# Mutating a minibinder against a bacterial TOBE domain protein

The target is a bacterial TOBE domain protein: MKTSARNQFEGKVVELIEGAVMTEVKVDVSDSVHVCATITNEGKEFLGLKVGDTVGAIIKASSIILSKSKLKTSARNNIQGSVSEVIRGAVNSEVKISIGNSVVCAVVTNESVDDLSIAKGDNIYAIFKASSVILVA

The starting minibinder is: SSPSEKALFFYFLDLMRFFADDDEELEEFLEEMSEEEFEELFEKVRKAKSTLEMVDIAEKFFLQ

Predicted complex (target, then binder):
């Protein structure tokens, strides 16, 4: 990973589903947006997570998949927004997405921006796996 | 180590894995670290005042 860009969502834990080795965490962030994370049971223990706690959820800009169509995928996070800015670099572009009052940054290849015709004002979906989210408490 | 220190160690490993591009890069970083470097980094993480500070410490390590 060459880019250090990351996204942080602050919200409240609304659900914890503990499995044998992993716990699925649902975080209610602003504007009816939920973020799902999958963490180890040891990580849950360290963070001391309980329903109602305020947490931060962090996802790398490079871990976000963009689609202009609503897709059904196995990824638990699929958040609708609109493109507010496209910043083209040498190989990769930063795509900034307005989701309610928040801005999410995704980093994708320039070829992807061209192939999908991603432009300011477009409706777009940010897709990422729960396992790609790290929690801070 | 104690149960709480075990939990911290696993959270630290989760942070390292989060910032690494892949498992091969993570393995290379860990193999190239001296025991003294690892202990110093983990001690910084142990003394952090918040989990966000732990994230910042791990991120800084990967950007050096």
């Amino acid at each position: 990973m060459k880019t250090s860009a990351r996204n942080q969502f602050e919200g409240k834990v609304v659900e914890l589903i503990e499995g044998a080795v992993m716990t699925e965490v649902k975080v209610d962030v602003s504007d009816s947006v939920h973020v799902c994370a999958t963490i180890t049971n040891e990580g849950k223990e360290f963070l001391g997570l309980k329903v109602g706690d305020t947490v931060g959820a962090i996802i790398k800009a490079s871990s976000i998949i963009l689609s202009k169509s609503k897709l059904k995928t196995s990824a638990r996070n699929n958040i609708q927004g609109s493109v507010s800015e496209v910043i083209r670099g040498a190989v990769n572009s930063e795509v900034k997405i307005s989701i309610g009052n928040s801005v999410v940054c995704a980093v994708v290849t320039n070829e992807s921006v061209d192939d999908l015709s991603i432009a300011k004002g477009d409706n777009i979906y940010a897709i990422f796996k729960a396992s790609s989210v790290i929690l801070v408490a | 180590s104690s149960p709480s220190e075990k939990a911290l160690f696993f959270y630290f490993l989760d942070l390292m894995r989060f910032f690494a591009d892949d498992d091969e890069e993570l393995e290379e970083f860990l193999e190239e670290m001296s025991e003294e470097e690892f202990e110093e980094l983990f001690e910084k993480v142990r003394k952090a005042k918040s989990t966000l500070e732990m994230v910042d410490i791990a991120e800084k390590f990967f950007l050096q």

All structures and binding effects here are predictions from computer-modelled interfaces, not measurements.

## The contact faces of helices 1 and 4

Binder E59, on helix 4, rests against target R6 and forms a salt bridge with it. Which binds more tightly, the E59F design or the starting one?

Prediction: The starting design, which remains the current lead.

The mutant has no reliable modelled pose. One plausible reason is that phenylalanine offers the arginine neither a charge nor a hydrogen-bonding group.

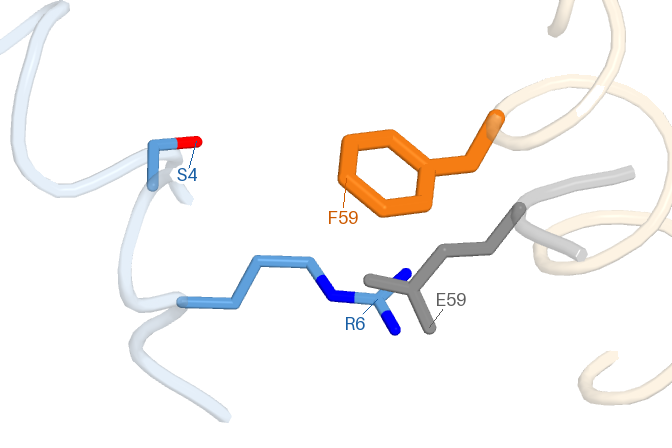
E59F beside target S4 and R6, with the old side chain gray, the new one orange and target residues blue. Each close-up shows one of several predicted models, with close polar atoms joined by dashes; the text follows the consensus of the predictions, so the two can differ.

On helix 1, binder A7 touches target E45 and F46. What happens to binding with A7N?

Prediction: It probably improves, making this the current lead.

N7 contacts target E42 and F46, while binder D14 gains a hydrogen bond to the backbone of target T40. The longer, polar side chain may seat the helix better against this partly charged surface.

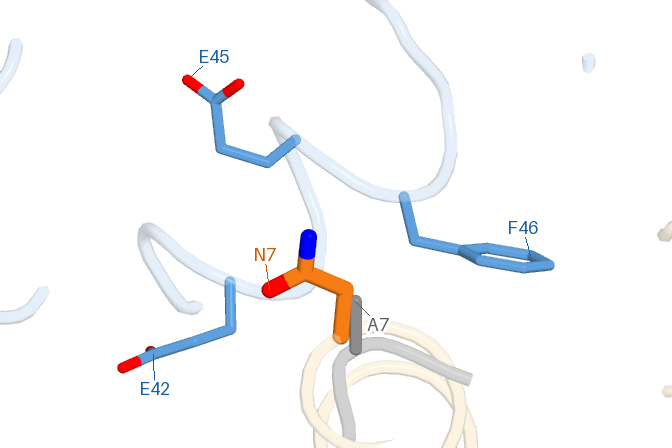
A7N with target E42, E45 and F46.

Binder F18 lies against target I58, I59, K60, S132, V133 and I134, its backbone hydrogen-bonded to K60. Binder loop residue D21 forms salt bridges with target K2 and K60. Is F18Y/D21N likely to make the binder stickier?

Prediction: No, likely unchanged, so neither mutation is kept.

Y18 retains most contacts and adds a hydrogen bond to the target K60 backbone. N21 loses both salt bridges, and binder V55 leaves target I58. Gains and losses may cancel.

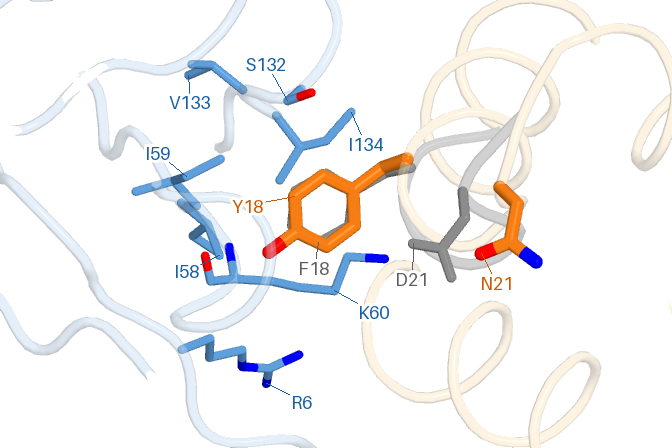
F18Y/D21N with target R6, I58 to K60 and S132 to I134.

Binder T51, on helix 4, touches target L47 and V136 and hydrogen-bonds to the A137 backbone. Binder E59 now touches target S4 while pairing with R6. Which binds more tightly, T51V/E59Y or the current lead?

Prediction: The current lead does.

V51 keeps the packing but lacks the hydroxyl for the hydrogen bond. Y59 shifts to target M1 and K2, bonding to the K2 backbone. Target R6 loses its salt bridges to both binder E59 and D56. These polar losses may explain the decline, though neither mutation can be singled out.

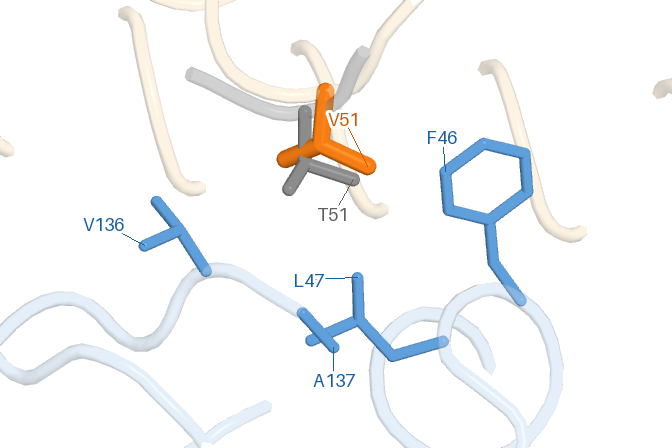
T51V with target F46, L47, V136 and A137.

## Around target F46 and R6

Binder L8, on helix 1, leans on target F46. How does binding respond to L8F?

Prediction: It probably improves greatly, and L8F joins A7N in the current lead.

F8 has the same partner, and binder E59 regains packing against target R6. An aromatic ring plausibly fits against the ring of F46 better than branched leucine does.

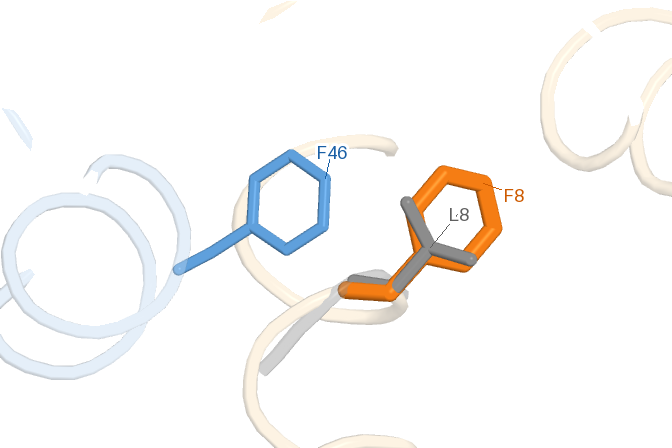
L8F beside target F46.

On helix 4, binder L52 only grazes target R6, Q8, I58 and V136, while binder D56 forms a salt bridge with R6. Is L52I/D56N likely to tighten binding?

Prediction: No, likely unchanged, and the current lead stays.

I52 settles against target V136, and N56 hydrogen-bonds to target R6. A neutral polar partner may suffice here, or the new packing may offset the lost charge.

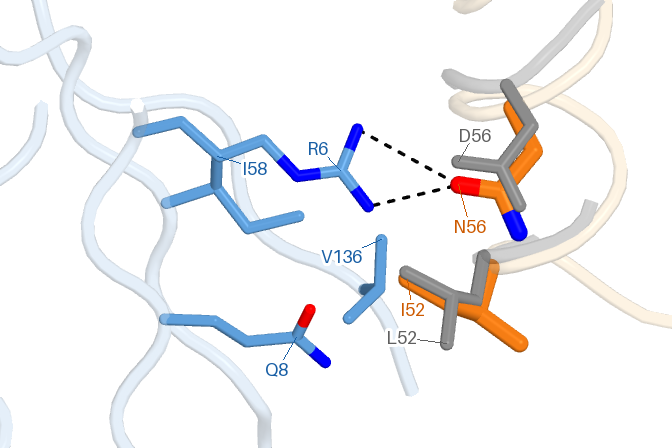
L52I/D56N with target R6, Q8, I58 and V136.

Binder N7 touches target E42 and F46, and binder M54 reaches F46 from helix 4. Which holds the target more tightly, N7Y/M54L or the current lead?

Prediction: The current lead, by a wide margin.

No dependable pose emerges. Tyrosine could crowd the site, or leucine could fit less well than flexible methionine, but there are no contacts to confirm either idea.

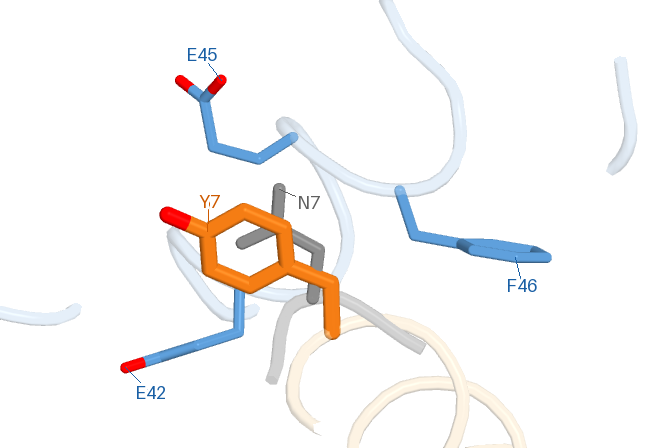
N7Y with target E42, E45 and F46.

## Helix 1 and the adjoining loop

In the current lead, neither binder S4 nor D21 touches the target consistently. What does S4E/D21G do to binding?

Prediction: Binding probably improves, and both mutations are carried forward.

E4 makes no lasting contact, and G21 only brushes target K60, so the contacts do not explain the gain. Glutamate might stabilize the start of the helix, or glycine might relax the loop.

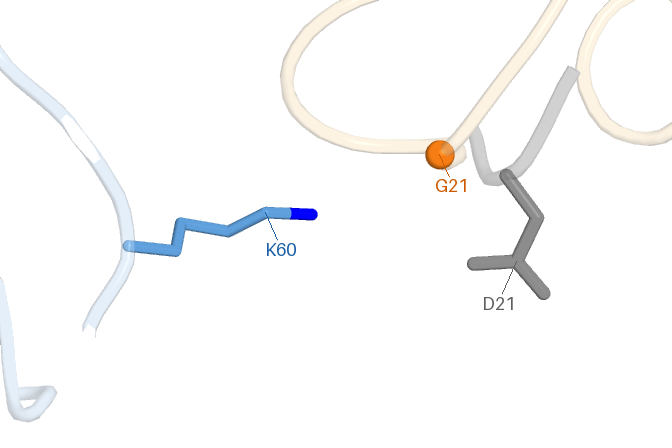
D21G near target K60.

Binder Y11 nestles among target G43, F46, L47 and I134 and hydrogen-bonds to the L135 backbone. Binder D56 pairs with target R6. Is Y11Q/D56Q likely to make the binder stickier?

Prediction: No, likely far less sticky, so both are dropped.

The binder cannot be placed with confidence. Losing tyrosine's broad ring from a largely hydrophobic patch is a likely cause, although D56Q may contribute.

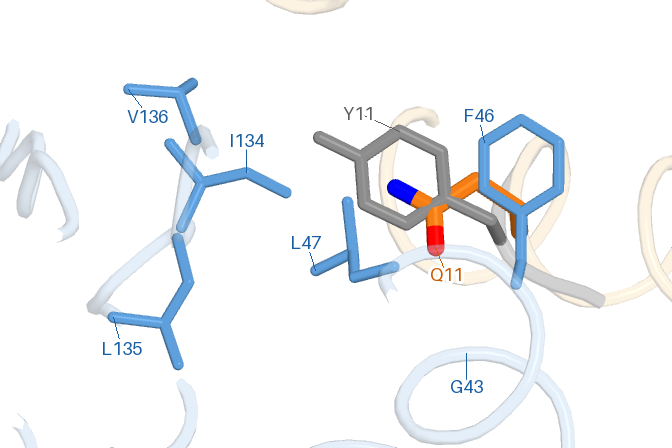
Y11Q with target G43, F46, L47 and I134 to V136.

Binder F8 sits against target F46. Which binds more tightly, the F8A design or the current lead?

Prediction: The current lead does.

A8 still reaches F46, and binder L15 gains packing on target I134. A methyl group presumably buries too little surface to replace the ring.

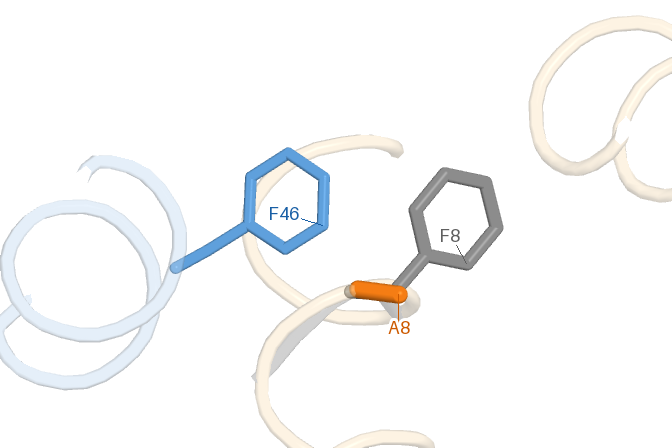
F8A beside target F46.

## The edges of the interface

Binder K6, on helix 1, lies along target E42 in a salt bridge. What happens when the binder carries K6R?

Prediction: Binding probably stays level, and lysine is retained.

The arginine makes the same contacts, suggesting that either long, positive side chain suits this glutamate.

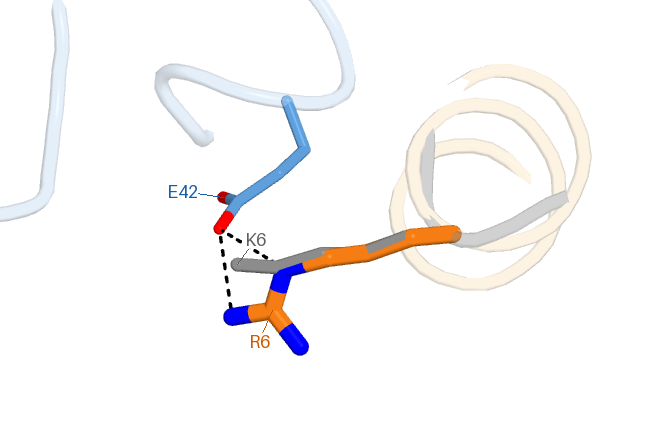
K6R beside target E42.

Binder T51 contacts target L47 and V136 and bonds to the A137 backbone. Is T51S likely to strengthen binding?

Prediction: No, likely unchanged, so threonine stays.

S51 loses the L47 contact but keeps the other two. Threonine's methyl group therefore seems dispensable while a hydroxyl remains.

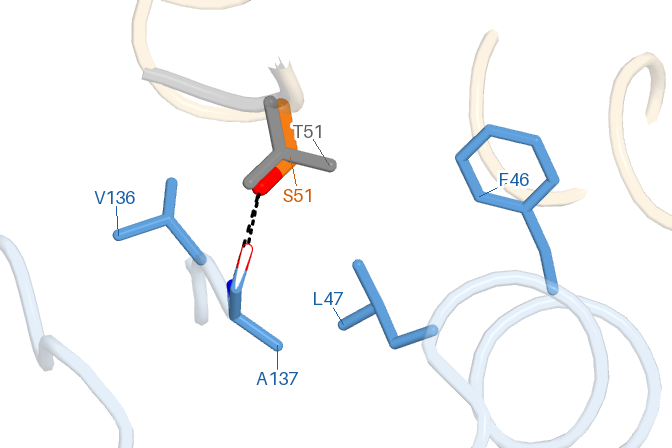
T51S with target F46, L47, V136 and A137.

The binder's own K60, on helix 4, has no regular partner on the target. Which binds more tightly, K60G or the current lead?

Prediction: Neither; they look equivalent, and the current lead stands.

G60 also stays out of steady contact, which probably explains the tolerance.

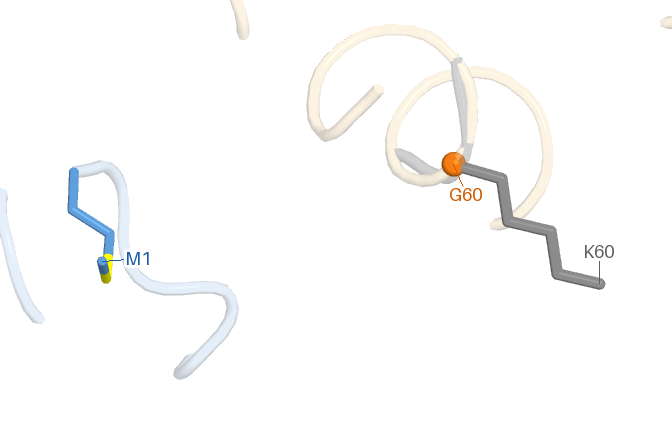
Binder K60G with target M1.

## The target's strands and their neighbors

Binder F18 spans target I58 to K60 and S132 to I134, while binder G21 skims target K60. How does binding change with F18R/G21Y?

Prediction: It probably deteriorates sharply, and the pair is discarded.

R18 hydrogen-bonds to the backbones of target T38, S131 and V133 but gives up packing on I58 to K60 and V133. Y21 finds no stable partner. The new bonds apparently cannot repay the lost hydrophobic contact, though replacing the loop glycine may also hurt.

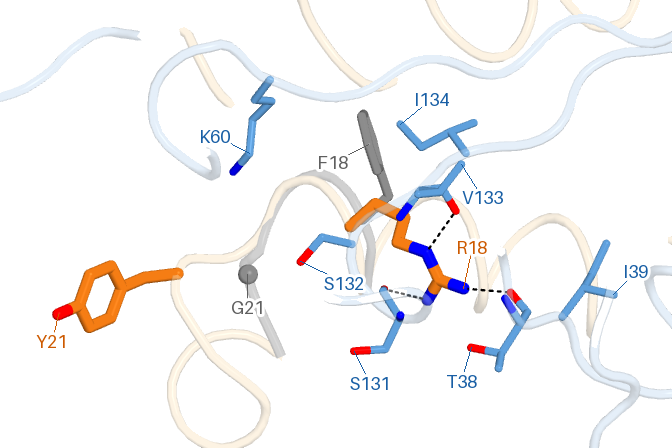
F18R/G21Y with target T38, I39, K60 and S131 to I134.

Binder Y11 touches target G43, F46, L47 and I134 and bonds to the L135 backbone. Is Y11V likely to make the binder stickier?

Prediction: No, likely much less sticky, so tyrosine stays.

V11 reaches only target F46. Binder F10 loses its packing on target T40, and binder D14 loses both hydrogen bonds to it, although binder N7 gains one to target E45. Tyrosine appears to span the target's helix and strand, holding its neighbors in place in a way short valine cannot.

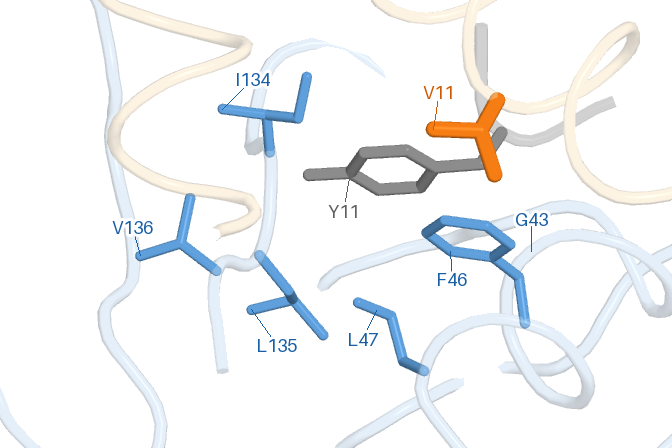
Y11V with target G43, F46, L47 and I134 to V136.

Binder E59 presses against target R6 in a salt bridge. Which binds more tightly, E59H or the current lead?

Prediction: They look equivalent, and glutamate is kept.

H59 touches target S4 and R6 and hydrogen-bonds to R6. Alongside the phenylalanine and tyrosine designs, this suggests that a polar link to R6 matters more than a negative charge.

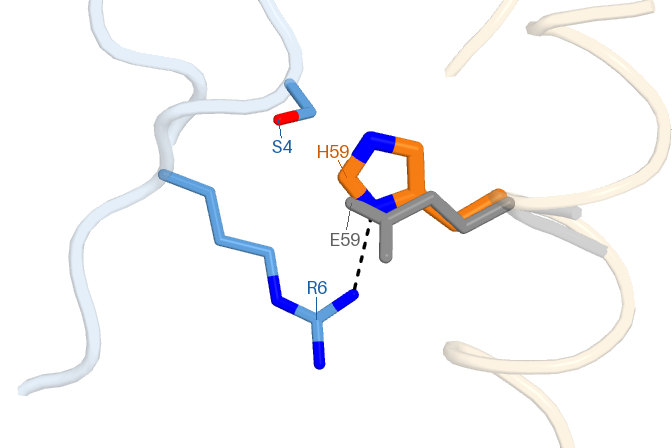
E59H with target S4 and R6.

Binder L15, on helix 1, makes glancing contact with target I134, and binder M54 rests on target F46. What happens to binding with L15F/M54V?

Prediction: It probably weakens greatly, and neither mutation is kept.

There is no trustworthy pose to inspect. Phenylalanine may be too bulky here, or valine too short and poorly suited to a helix.

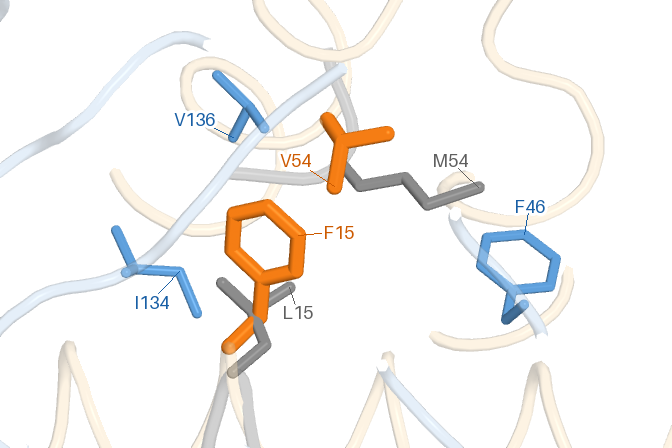
L15F/M54V with target F46, I134 and V136.

## What this target wants

The best design carries S4E/A7N/L8F/D21G and is predicted to bind far better than the start, with a confidently modelled interface.

Its sequence is: SSPEEKNFFFYFLDLMRFFAGDDEELEEFLEEMSEEEFEELFEKVRKAKSTLEMVDIAEKFFLQ

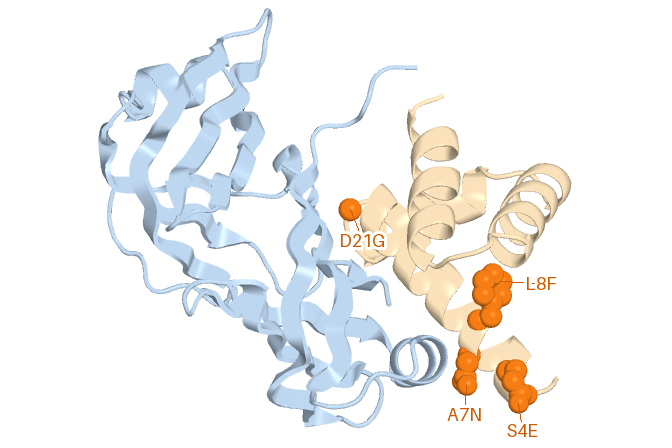
The final complex, with the target pale blue, the binder pale orange and side chains that differ from the start as orange spheres.

The predictions favor an aromatic face on binder helix 1: phenylalanine at 8 against target F46, tyrosine at 11 reaching from target F46 and L47 to the L135 backbone, and phenylalanine or perhaps tyrosine at 18 over target I58 and I134.

Around that face, they favor polar partners: asparagine at binder position 7 beside target E42, lysine or arginine at 6 for the same glutamate, and threonine or serine at 51 for the target A137 backbone. Binder D14 bonds to target T40, while positions 56 and 59 suit side chains that can bond to target R6. S4E and D21G are favored as a pair, with their separate effects unknown.

The predictions argue against shrinking binder F8 or Y11, or placing phenylalanine at 59. Arginine at 18, large rings at 7 or 15, and replacements for M54 also look risky, though each appears only alongside another mutation.